A threonine on a helix of the target, a putative pre-16S rRNA nuclease from Eubacteriales, offers a binder both a side chain to pack against and a backbone hydrogen bond. A 67-residue helical minibinder starts out using both.

Target sequence: MKIAGLDVGQARIGIAISDEMEILASSVESYHCKGDIETDARAVSEKLIELGAQKIVIGLPKNMNGTEGPAAEKCRAFGEMLGKFLDIEQVYSDERLTTVQAQRTLIGANVSRKKRKNVVDKLAAQLILQNYLDAQGVMR

Starting binder: SERRRRLAYRALREAKARGFRPQQRTMLLVVVEVGEQSPELKAEFVRQAEGISPAFAAFVRELLEEQ

In silico complex, binder last:
Amino acid sequence: MKIAGLDVGQARIGIAISDEMEILASSVESYHCKGDIETDARAVSEKLIELGAQKIVIGLPKNMNGTEGPAAEKCRAFGEMLGKFLDIEQVYSDERLTTVQAQRTLIGANVSRKKRKNVVDKLAAQLILQNYLDAQGVMR
Amino acid sequence: SERRRRLAYRALREAKARGFRPQQRTMLLVVVEVGEQSPELKAEFVRQAEGISPAFAAFVRELLEEQ
């Protein structure tokens, strides 16, 4: 099935989609938020329908101590609103370390702050989804 | 681009077959997404990979040559 990944930010929402075999996640685009949660969720739901998504993985930015703060609460609120427009399974995936490694790699290579933000923003949804796909494919 | 997407797919598939860990696979995606790279940036990616293992560094060198 096609599985979507979402990186819910304040100004933008990153979107990724898997192949039908659930092996590889690819970045699709960023949605630029209008600031109204209903408007933004409707727009994202329309994109997910167009992509043929049958499941949604939403990144959950927990605090490093494992608790949920305002950022995590905003992601859950967005997922609830999204569910009003699109009736497919949603799962939340802990994203505490998802982009940290990407940032370390870029900082260590002296990549400018502006370019690091651009690269990480493009990868975030893909990394969230790819981590989910990898965990599902691993025999326990 | 299509070339970048194919390269990412091959890199992830091969990294999984070689048993590279998720953090190493994340670095590969960063290398592919940055795209066009100066010699200095390529050298820094190789240096970081060498800090992880010789096998991973060799793989990163191959990836950089395909770009």
């Amino acid at each position: 099935m096609k599985i979507a990944g979402l990186d819910v930010g304040q100004a933008r929402i990153g979107i990724a989609i898997s192949d039908e075999m659930e092996i590889l996640a690819s970045s699709v685009e960023s949605y630029h938020c209008k600031g109204d949660i209903e408007t933004d969720a409707r727009a994202v739901s329309e994109k997910l329908i167009e992509l043929g998504a049958q499941k949604i993985v939403i990144g959950l930015p927990k605090n490093m101590n494992g608790t949920e703060g305002p950022a995590a609460e905003k992601c859950r609120a967005f997922g609830e609103m999204l569910g009003k427009f699109l009736d497919i399974e949603q799962v939340y995936s802990d994203e505490r370390l998802t982009t940290v490694q990407a940032q370390r790699t870029l900082i260590g290579a002296n990549v400018s702050r502006k370019k690091r933000k651009n690269v990480v923003d493009k990868l975030a949804a893909q990394l969230i989804l790819q981590n989910y796909l990898d965990a599902q494919g691993v025999m326990r | 681009s299509e070339r970048r997407r194919r390269l990412a797919y091959r890199a992830l598939r091969e990294a999984k077959a070689r048993g590279f860990r998720p953090q190493q696979r994340t670095m590969l995606l960063v290398v592919v997404e940055v795209g066009e790279q100066s010699p200095e940036l390529k050298a820094e990616f190789v240096r970081q990979a060498e800090g992880i293992s010789p096998a991973f560094a060799a793989f990163v060198r191959e990836l950089l040559e395909e770009q």

All structures here, and all verdicts on whether binding rises, falls or holds, come from computation rather than measurement.

The threonine is Thr105. The binder's second helix lies across it and the target's nearby Ala102, Leu106, Leu123 and Leu127. The third helix covers the target's Thr105 and Ala109, while the first reaches a loop bearing its Ile23 and Leu24. Each variant is compared with its parent, the best design up to that point.

## Variant 1: Q48R

With Q48R, the binder is predicted to bind much more weakly. Gln48, in its third helix, packs against the target's Thr105 and hydrogen-bonds to that residue's backbone. Arginine does neither and only grazes the target's Arg104 and Gly108. The lost fit is the likely cause, perhaps compounded by repulsion between the arginines.

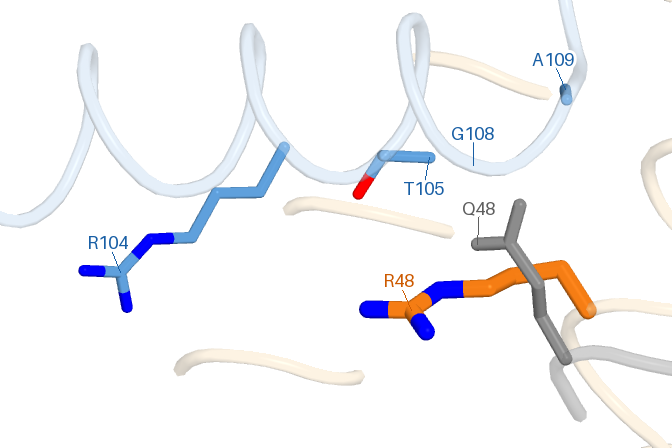
Q48R near the target's Arg104, Thr105 and Gly108, with the old side chain gray, the new one orange and target residues blue. Each close-up shows one of several predicted models, with close polar atoms joined by dashes; the text counts only contacts that most of the models share.

## Variant 2: E44K

E44K improves predicted binding. In the third helix, Glu44 lies against the target's Gly108 and Ala109; lysine keeps only Ala109. Elsewhere, the binder's Lys16 gains a salt bridge to the target's Asp134. The local contacts do not explain the gain, though a positive charge may suit the carbonyl-rich end of this target helix. This variant becomes the parent.

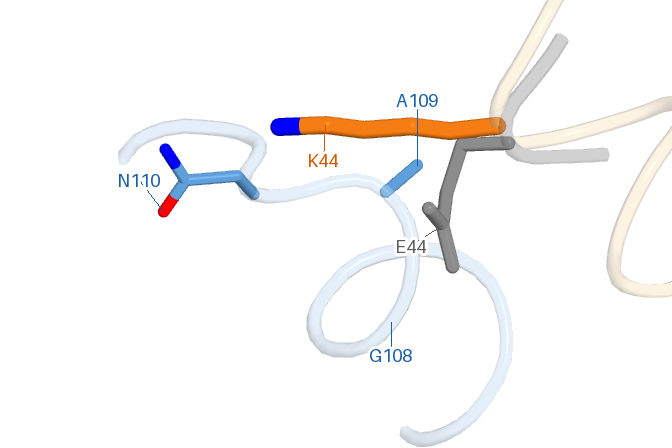
E44K beside the target's Gly108, Ala109 and Asn110.

## Variant 3: Y9N, L12H, R25K

Together, Y9N, L12H and R25K reduce predicted binding. In the first helix, Tyr9 packs on the target's Leu24, whereas asparagine finds no lasting partner. His12 engages the target's Asp19, Ile23 and Leu24 more closely than leucine does, and Lys25 preserves arginine's salt bridge to Asp134. However, the binder's Thr26 and Leu29 leave the target's Leu127 and Leu123, respectively. No single change can be blamed.

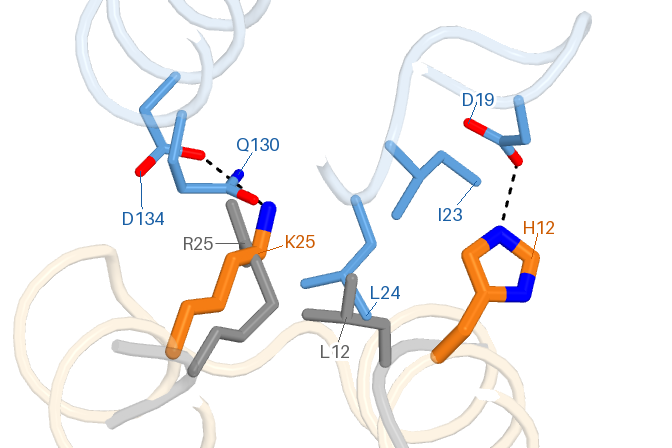
L12H and R25K near the target's Asp19, Ile23, Leu24 and Asp134, with the old binder laid onto the new pose.

## Variant 4: K16M, T26F, E33Q

The combination K16M, T26F and E33Q is predicted to bind more weakly. Met16 and Gln33 keep their predecessors' packing but, being neutral, give up the salt bridges to the target's Asp134 and Lys122, respectively. In the second helix, Phe26 abandons threonine's seat on the target's Gln101 and Ala102, reaching Thr98, Gln130 and Asn131 while keeping Leu127. Lost charge, added bulk or both could be responsible.

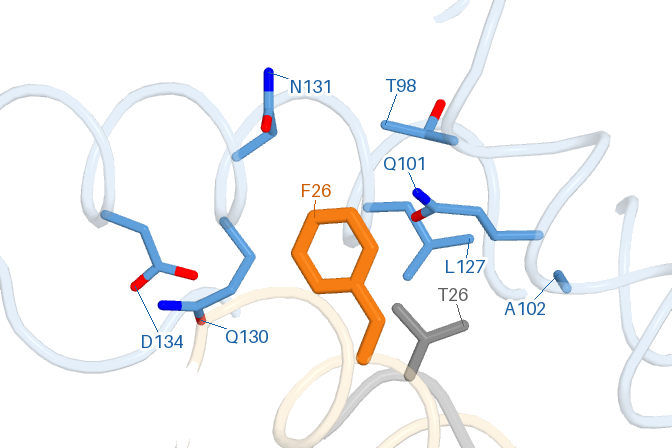
T26F among the target's Thr98, Gln101, Ala102, Leu127 and Asn131.

## Variant 5: L29Y

Predicted binding drops sharply with L29Y. Leu29, midway along the second helix, rests on the target's Leu123 and Gln126. Tyrosine lies against Leu127 and Gln130 instead, suggesting that its long, flat ring cannot occupy the space that suits a branched leucine.

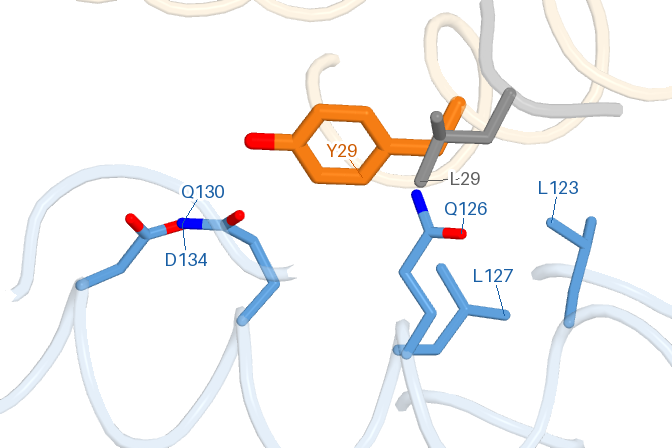
L29Y with the target's Leu123, Gln126, Leu127 and Gln130.

## Variant 6: T26M

T26M reduces predicted binding. The binder's Thr26 sits among the target's Gln101, Ala102 and Leu127, but methionine trades these for Thr98 and Asn131. Like phenylalanine, it appears too long for the spot. Greater hydrophobicity is of little use if a side chain cannot stay on the nonpolar patch.

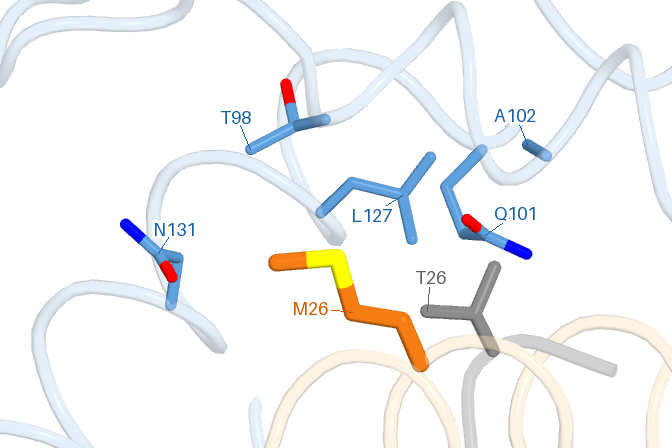
T26M near the target's Thr98, Gln101, Ala102, Leu127 and Asn131.

## Variant 7: E33I

The E33I variant is predicted to bind far more weakly. Glu33, late in the second helix, does double duty: it packs along the target's Val119, Lys122 and Leu123, and its carboxylate pairs with Lys122. Isoleucine retains only Leu123, probably because it has neither the reach nor the charge.

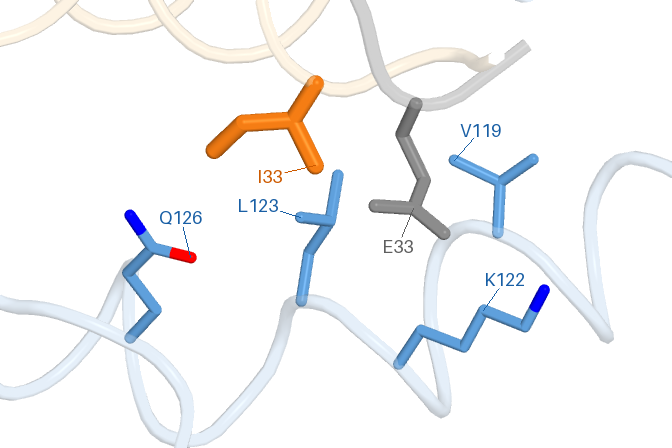
E33I facing the target's Val119, Lys122 and Leu123.

## Variant 8: Y9F, L12Y, Q48T

Predicted binding is greatly reduced by Y9F, L12Y and Q48T. Phe9 keeps tyrosine's contact with the target's Leu24. Tyr12 does more than leucine, packing on the target's Leu24 and Gln130 and hydrogen-bonding to Asp134. Thr48, however, loses glutamine's hold on the target's Thr105 and Gly108. Given Q48R, that loss is a plausible culprit, though it is not isolated here.

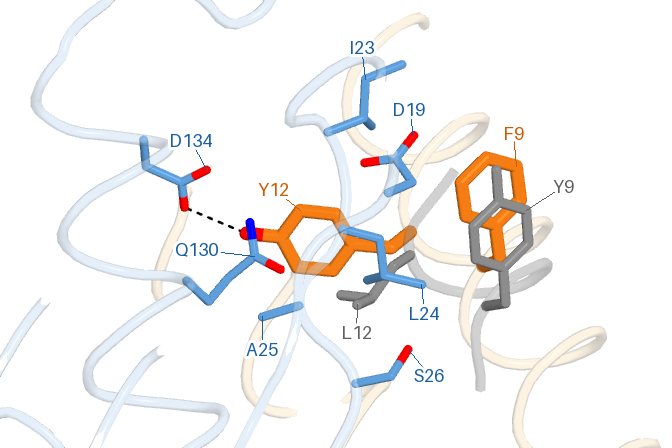
L12Y and Y9F near the target's Leu24, Gln130 and Asp134.

## Variant 9: L29T

L29T also leads to much weaker predicted binding. Threonine touches the target's Leu127 in place of Leu123 and Gln126, and the binder's Glu33 stops packing on the target's Val119 and Lys122. Since both a larger and a smaller residue fare poorly, leucine's size and nonpolar shape seem to matter.

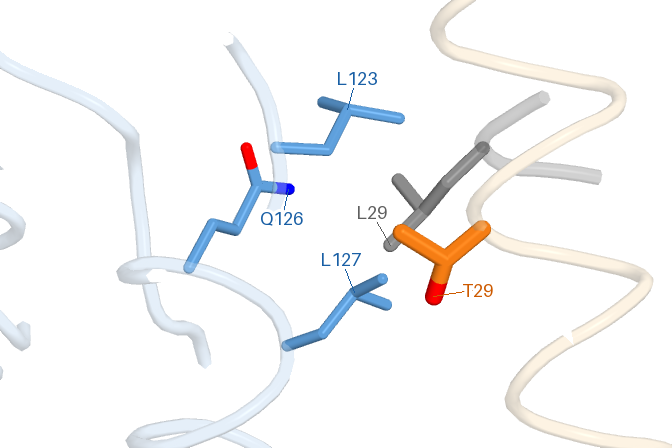
L29T beside the target's Leu123, Gln126 and Leu127.

## Variant 10: K16E, M27I, F45L

With K16E, M27I and F45L, predicted binding is essentially unchanged. Glu16 stays on the target's Ile23 but cannot pair with Asp134. Ile27 exchanges methionine's faint contact with the target's Thr105 for packing on Gln101, and Leu45 keeps Ala109 while losing Thr105. These changes may each be mild, or may offset one another. The parent is retained.

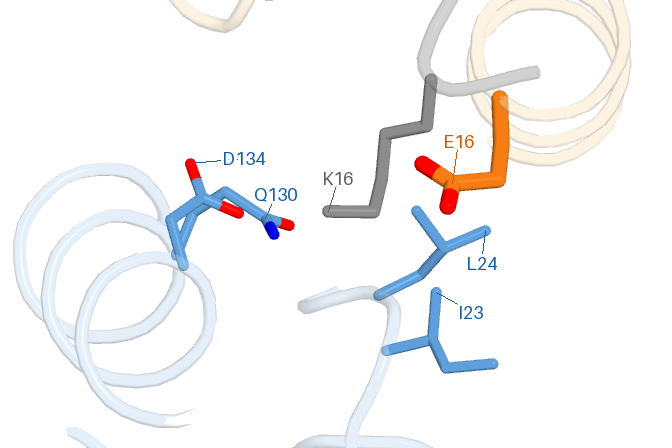
K16E near the target's Ile23, Leu24 and Asp134.

## Variant 11: F45K

F45K severely reduces predicted binding. Phe45, in the third helix, covers the target's Thr105 and Ala109; with lysine, no reliable bound arrangement emerges. As leucine is tolerated in the previous combination, the position probably needs a nonpolar side chain, though not necessarily a ring. Burying a charge here would be costly.

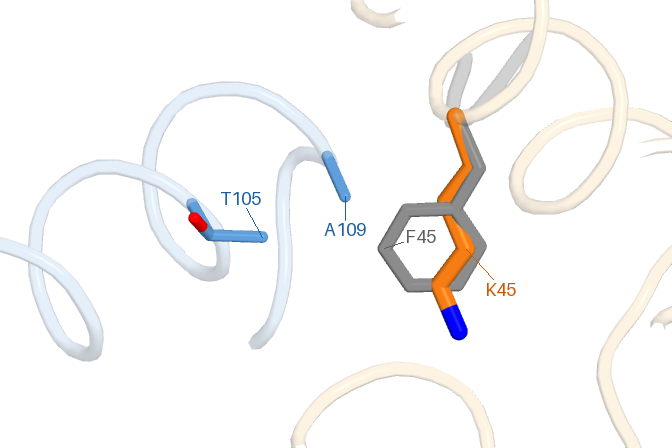
F45K with the target's Thr105 and Ala109.

## Variant 12: K16Q

K16Q leaves predicted binding about where it is. The binder's Lys16 packs on the target's Ile23 and pairs with Asp134, whereas glutamine merely brushes Ile23. The salt bridge therefore appears dispensable, as ion pairs exposed to water often are, and it is unlikely to explain the gain from E44K. The parent keeps lysine.

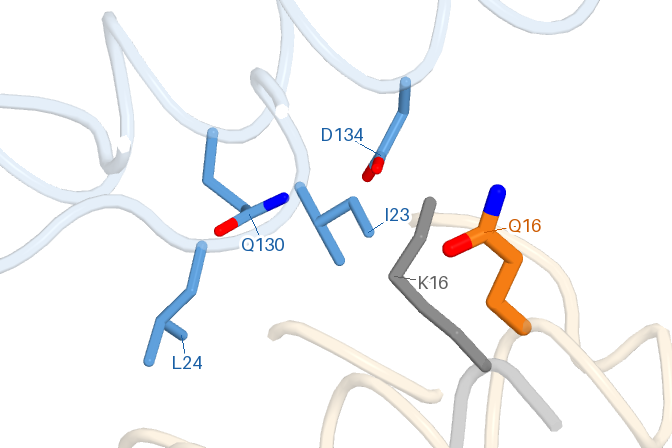
K16Q near the target's Ile23 and Asp134.

## Variant 13: E33D

The binder is predicted to bind more weakly after E33D. Aspartate preserves the salt bridge to the target's Lys122 and the contact with Leu123, but loses glutamate's packing on Val119 and Lys122. A new hydrogen bond from the binder's Gln37 to the target's Lys115 does not make up the difference. The loss is smaller than with isoleucine, suggesting that charge and length both contribute.

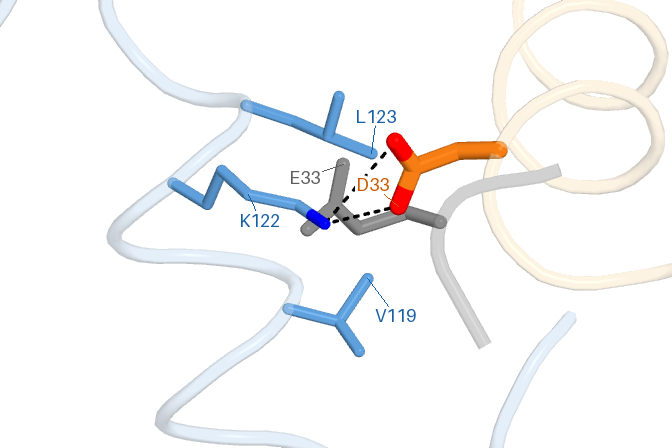
E33D facing the target's Val119, Lys122 and Leu123.

## Variant 14: T26Q, M27V, Q48L

T26Q, M27V and Q48L together lower predicted binding. Gln26 keeps threonine's packing on the target's Gln101 and Leu127 and adds hydrogen bonds to the backbone of Thr98 and Ala102. Val27 moves onto the target's Gln101. Leu48 packs on the target's Thr105, Gly108 and Ala109 but cannot donate glutamine's hydrogen bond. That missing bond may matter; new contacts alone are no guarantee of improvement.

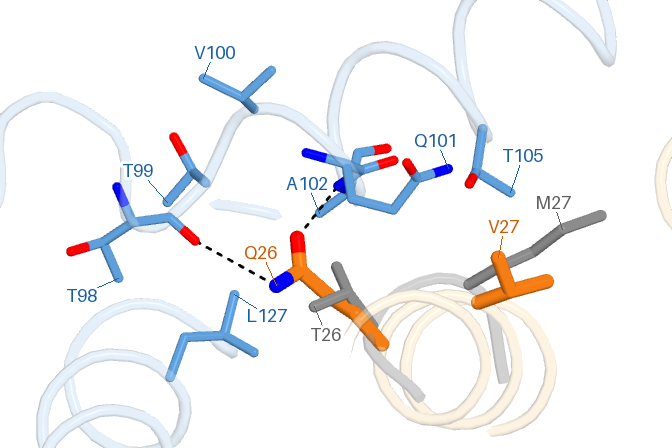
T26Q and M27V near the target's Thr98, Gln101, Ala102 and Leu127.

## Variant 15: L12I

Predicted binding holds roughly steady with L12I. The binder's Leu12 only skims the target around Leu24 and Gln130, while isoleucine packs on Gln130. The binder's Leu29 also slides from the target's Leu123 and Gln126 to Leu127, so its exact partners seem to have some latitude. The parent stays.

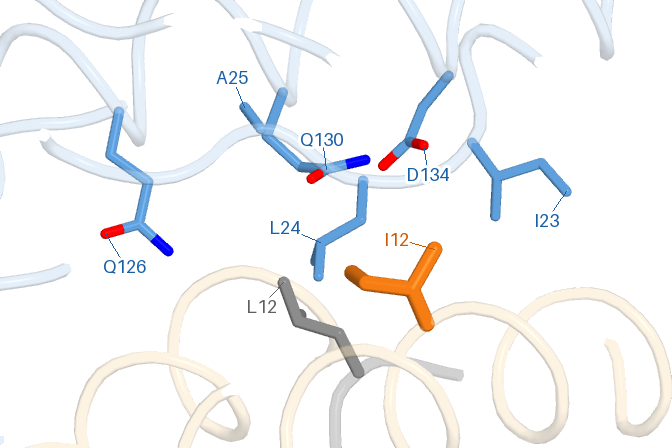
L12I between the target's Leu24 and Gln130.

## Variant 16: R5F, L12F, E33V

R5F, L12F and E33V give a variant predicted to bind much more weakly. No trustworthy complex is obtained, so new contacts cannot be read. In the parent, Arg5 and Leu12 hardly meet the target, while Glu33 is well engaged around the target's Lys122. By analogy with isoleucine, valine is suspect, but the added rings could also interfere.

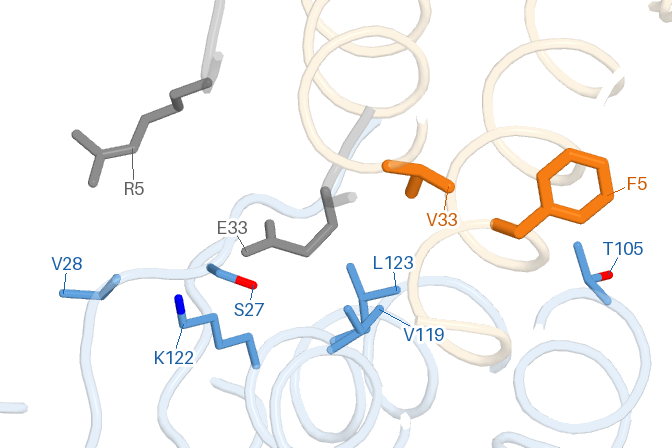
E33V and R5F near the target's Ser27, Val28, Val119, Lys122 and Leu123, with the variant laid onto the parent's pose.

## Variant 17: L29F, V30W, E33F

Introducing L29F, V30W and E33F reduces predicted binding greatly, and the binder shifts on the target. Trp30 keeps valine's partners, the target's Ala102, Thr105 and Leu106, and adds Leu127. Phe29 leaves the target's Leu123, and Phe33 swaps the Lys122 region for Leu24. The binder's salt bridges to the target's Asp134 vanish too. This much aromatic bulk probably prevents the second helix from settling into place.

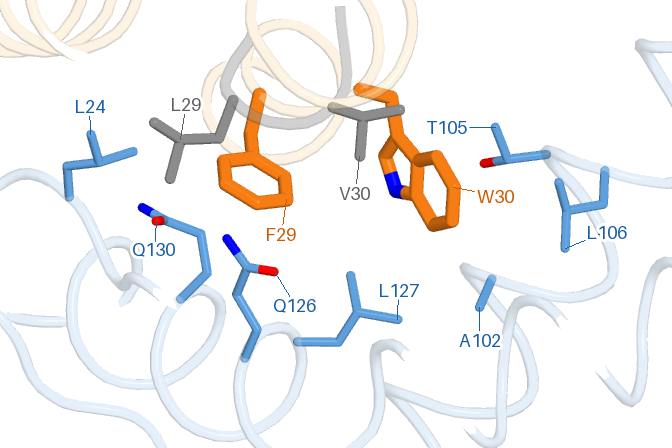
V30W and L29F among the target's Leu24, Ala102, Thr105, Leu106 and Leu127, with the old binder laid onto the new pose.

## Variant 18: Y9E, R25Y, T26P

The variant carrying Y9E, R25Y and T26P is predicted to bind more tightly. Glu9 replaces tyrosine's packing on the target's Leu24 with a hydrogen bond to Ser26. Tyr25 surrenders arginine's salt bridge, only grazing the target's Gln130 and Asp134. Pro26 stays on the target's Gln101 and Leu127, and the binder's Leu12 and Leu29 gain packing on its Gln130 and Leu127, respectively.

Proline is compact and can be accommodated near the start of a helix, which may suit this spot, but the credit cannot be divided. All three changes pass into the new parent.

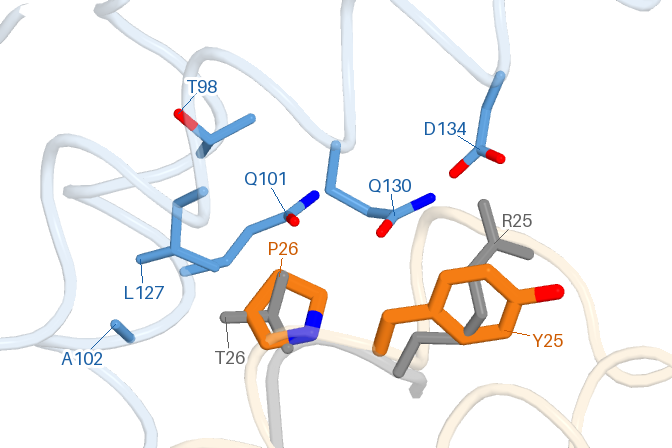
T26P and R25Y near the target's Gln101, Leu127, Gln130 and Asp134.

## Variant 19: Q23Y, Y25N, M27N

Predicted binding falls steeply with Q23Y, Y25N and M27N. Gln23 only brushes the target's Gln101, whereas Tyr23 packs on Leu127 and Gln130. Asn25 makes slight contact with the target's Arg104 and Thr105, away from tyrosine's neighbours. Asn27 replaces methionine's packing on the target's Thr105 with a backbone hydrogen bond and contact with Ala102. Meanwhile, the binder's Pro26 loses the target's Gln101 and Leu127, suggesting that the start of the second helix is dislodged.

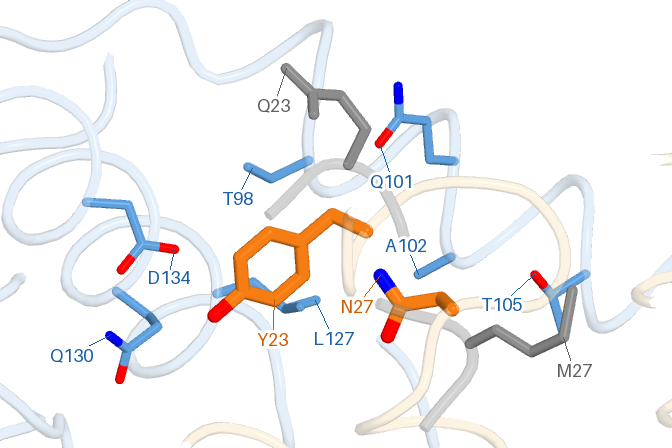
M27N and Q23Y near the target's Ala102, Thr105, Leu127 and Gln130.

## The resulting design

Variant 18 is the best overall. It carries Y9E, R25Y, T26P and E44K, has a confidently modelled interface, and is predicted to bind more tightly than the starting binder.

Final binder: SERRRRLAERALREAKARGFRPQQYPMLLVVVEVGEQSPELKAKFVRQAEGISPAFAAFVRELLEEQ

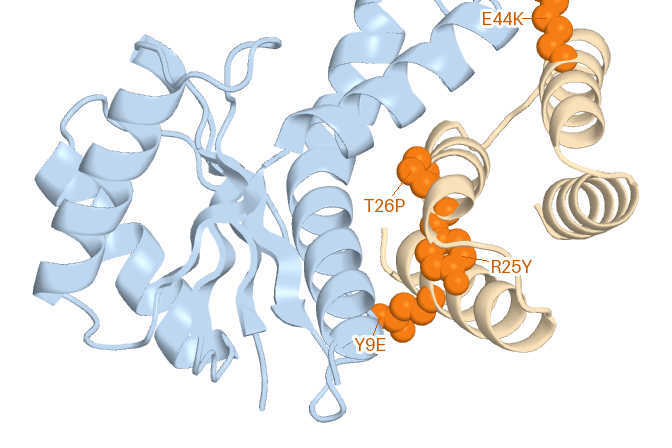
The whole final complex, with the target pale blue, the binder pale orange and side chains that differ from the start as orange spheres.

## What this target wants

The predictions favor a closely fitted second helix. That means a compact residue at binder position 26 against the target's Gln101 and Leu127, leucine at 29 near Leu123, and glutamate at 33, with the charge and length to engage Lys122 and Val119. The binder's Val30 covers the target's Ala102, Thr105 and Leu106, although it is never varied alone.

On the third helix, they favor a nonpolar residue at 45 over the target's Thr105 and Ala109, glutamine at 48 for the Thr105 backbone, and lysine over glutamate at 44. The periphery looks more forgiving: binder positions 12 and 16 accept some substitution, and salt bridges to the target's Asp134 appear optional.

The changes to avoid, on these predictions, are long side chains at 26, aromatic crowding of the second helix, a small polar residue at 29, shortening or neutralizing Glu33, lysine at 45, and giving up the hydrogen bond from Gln48.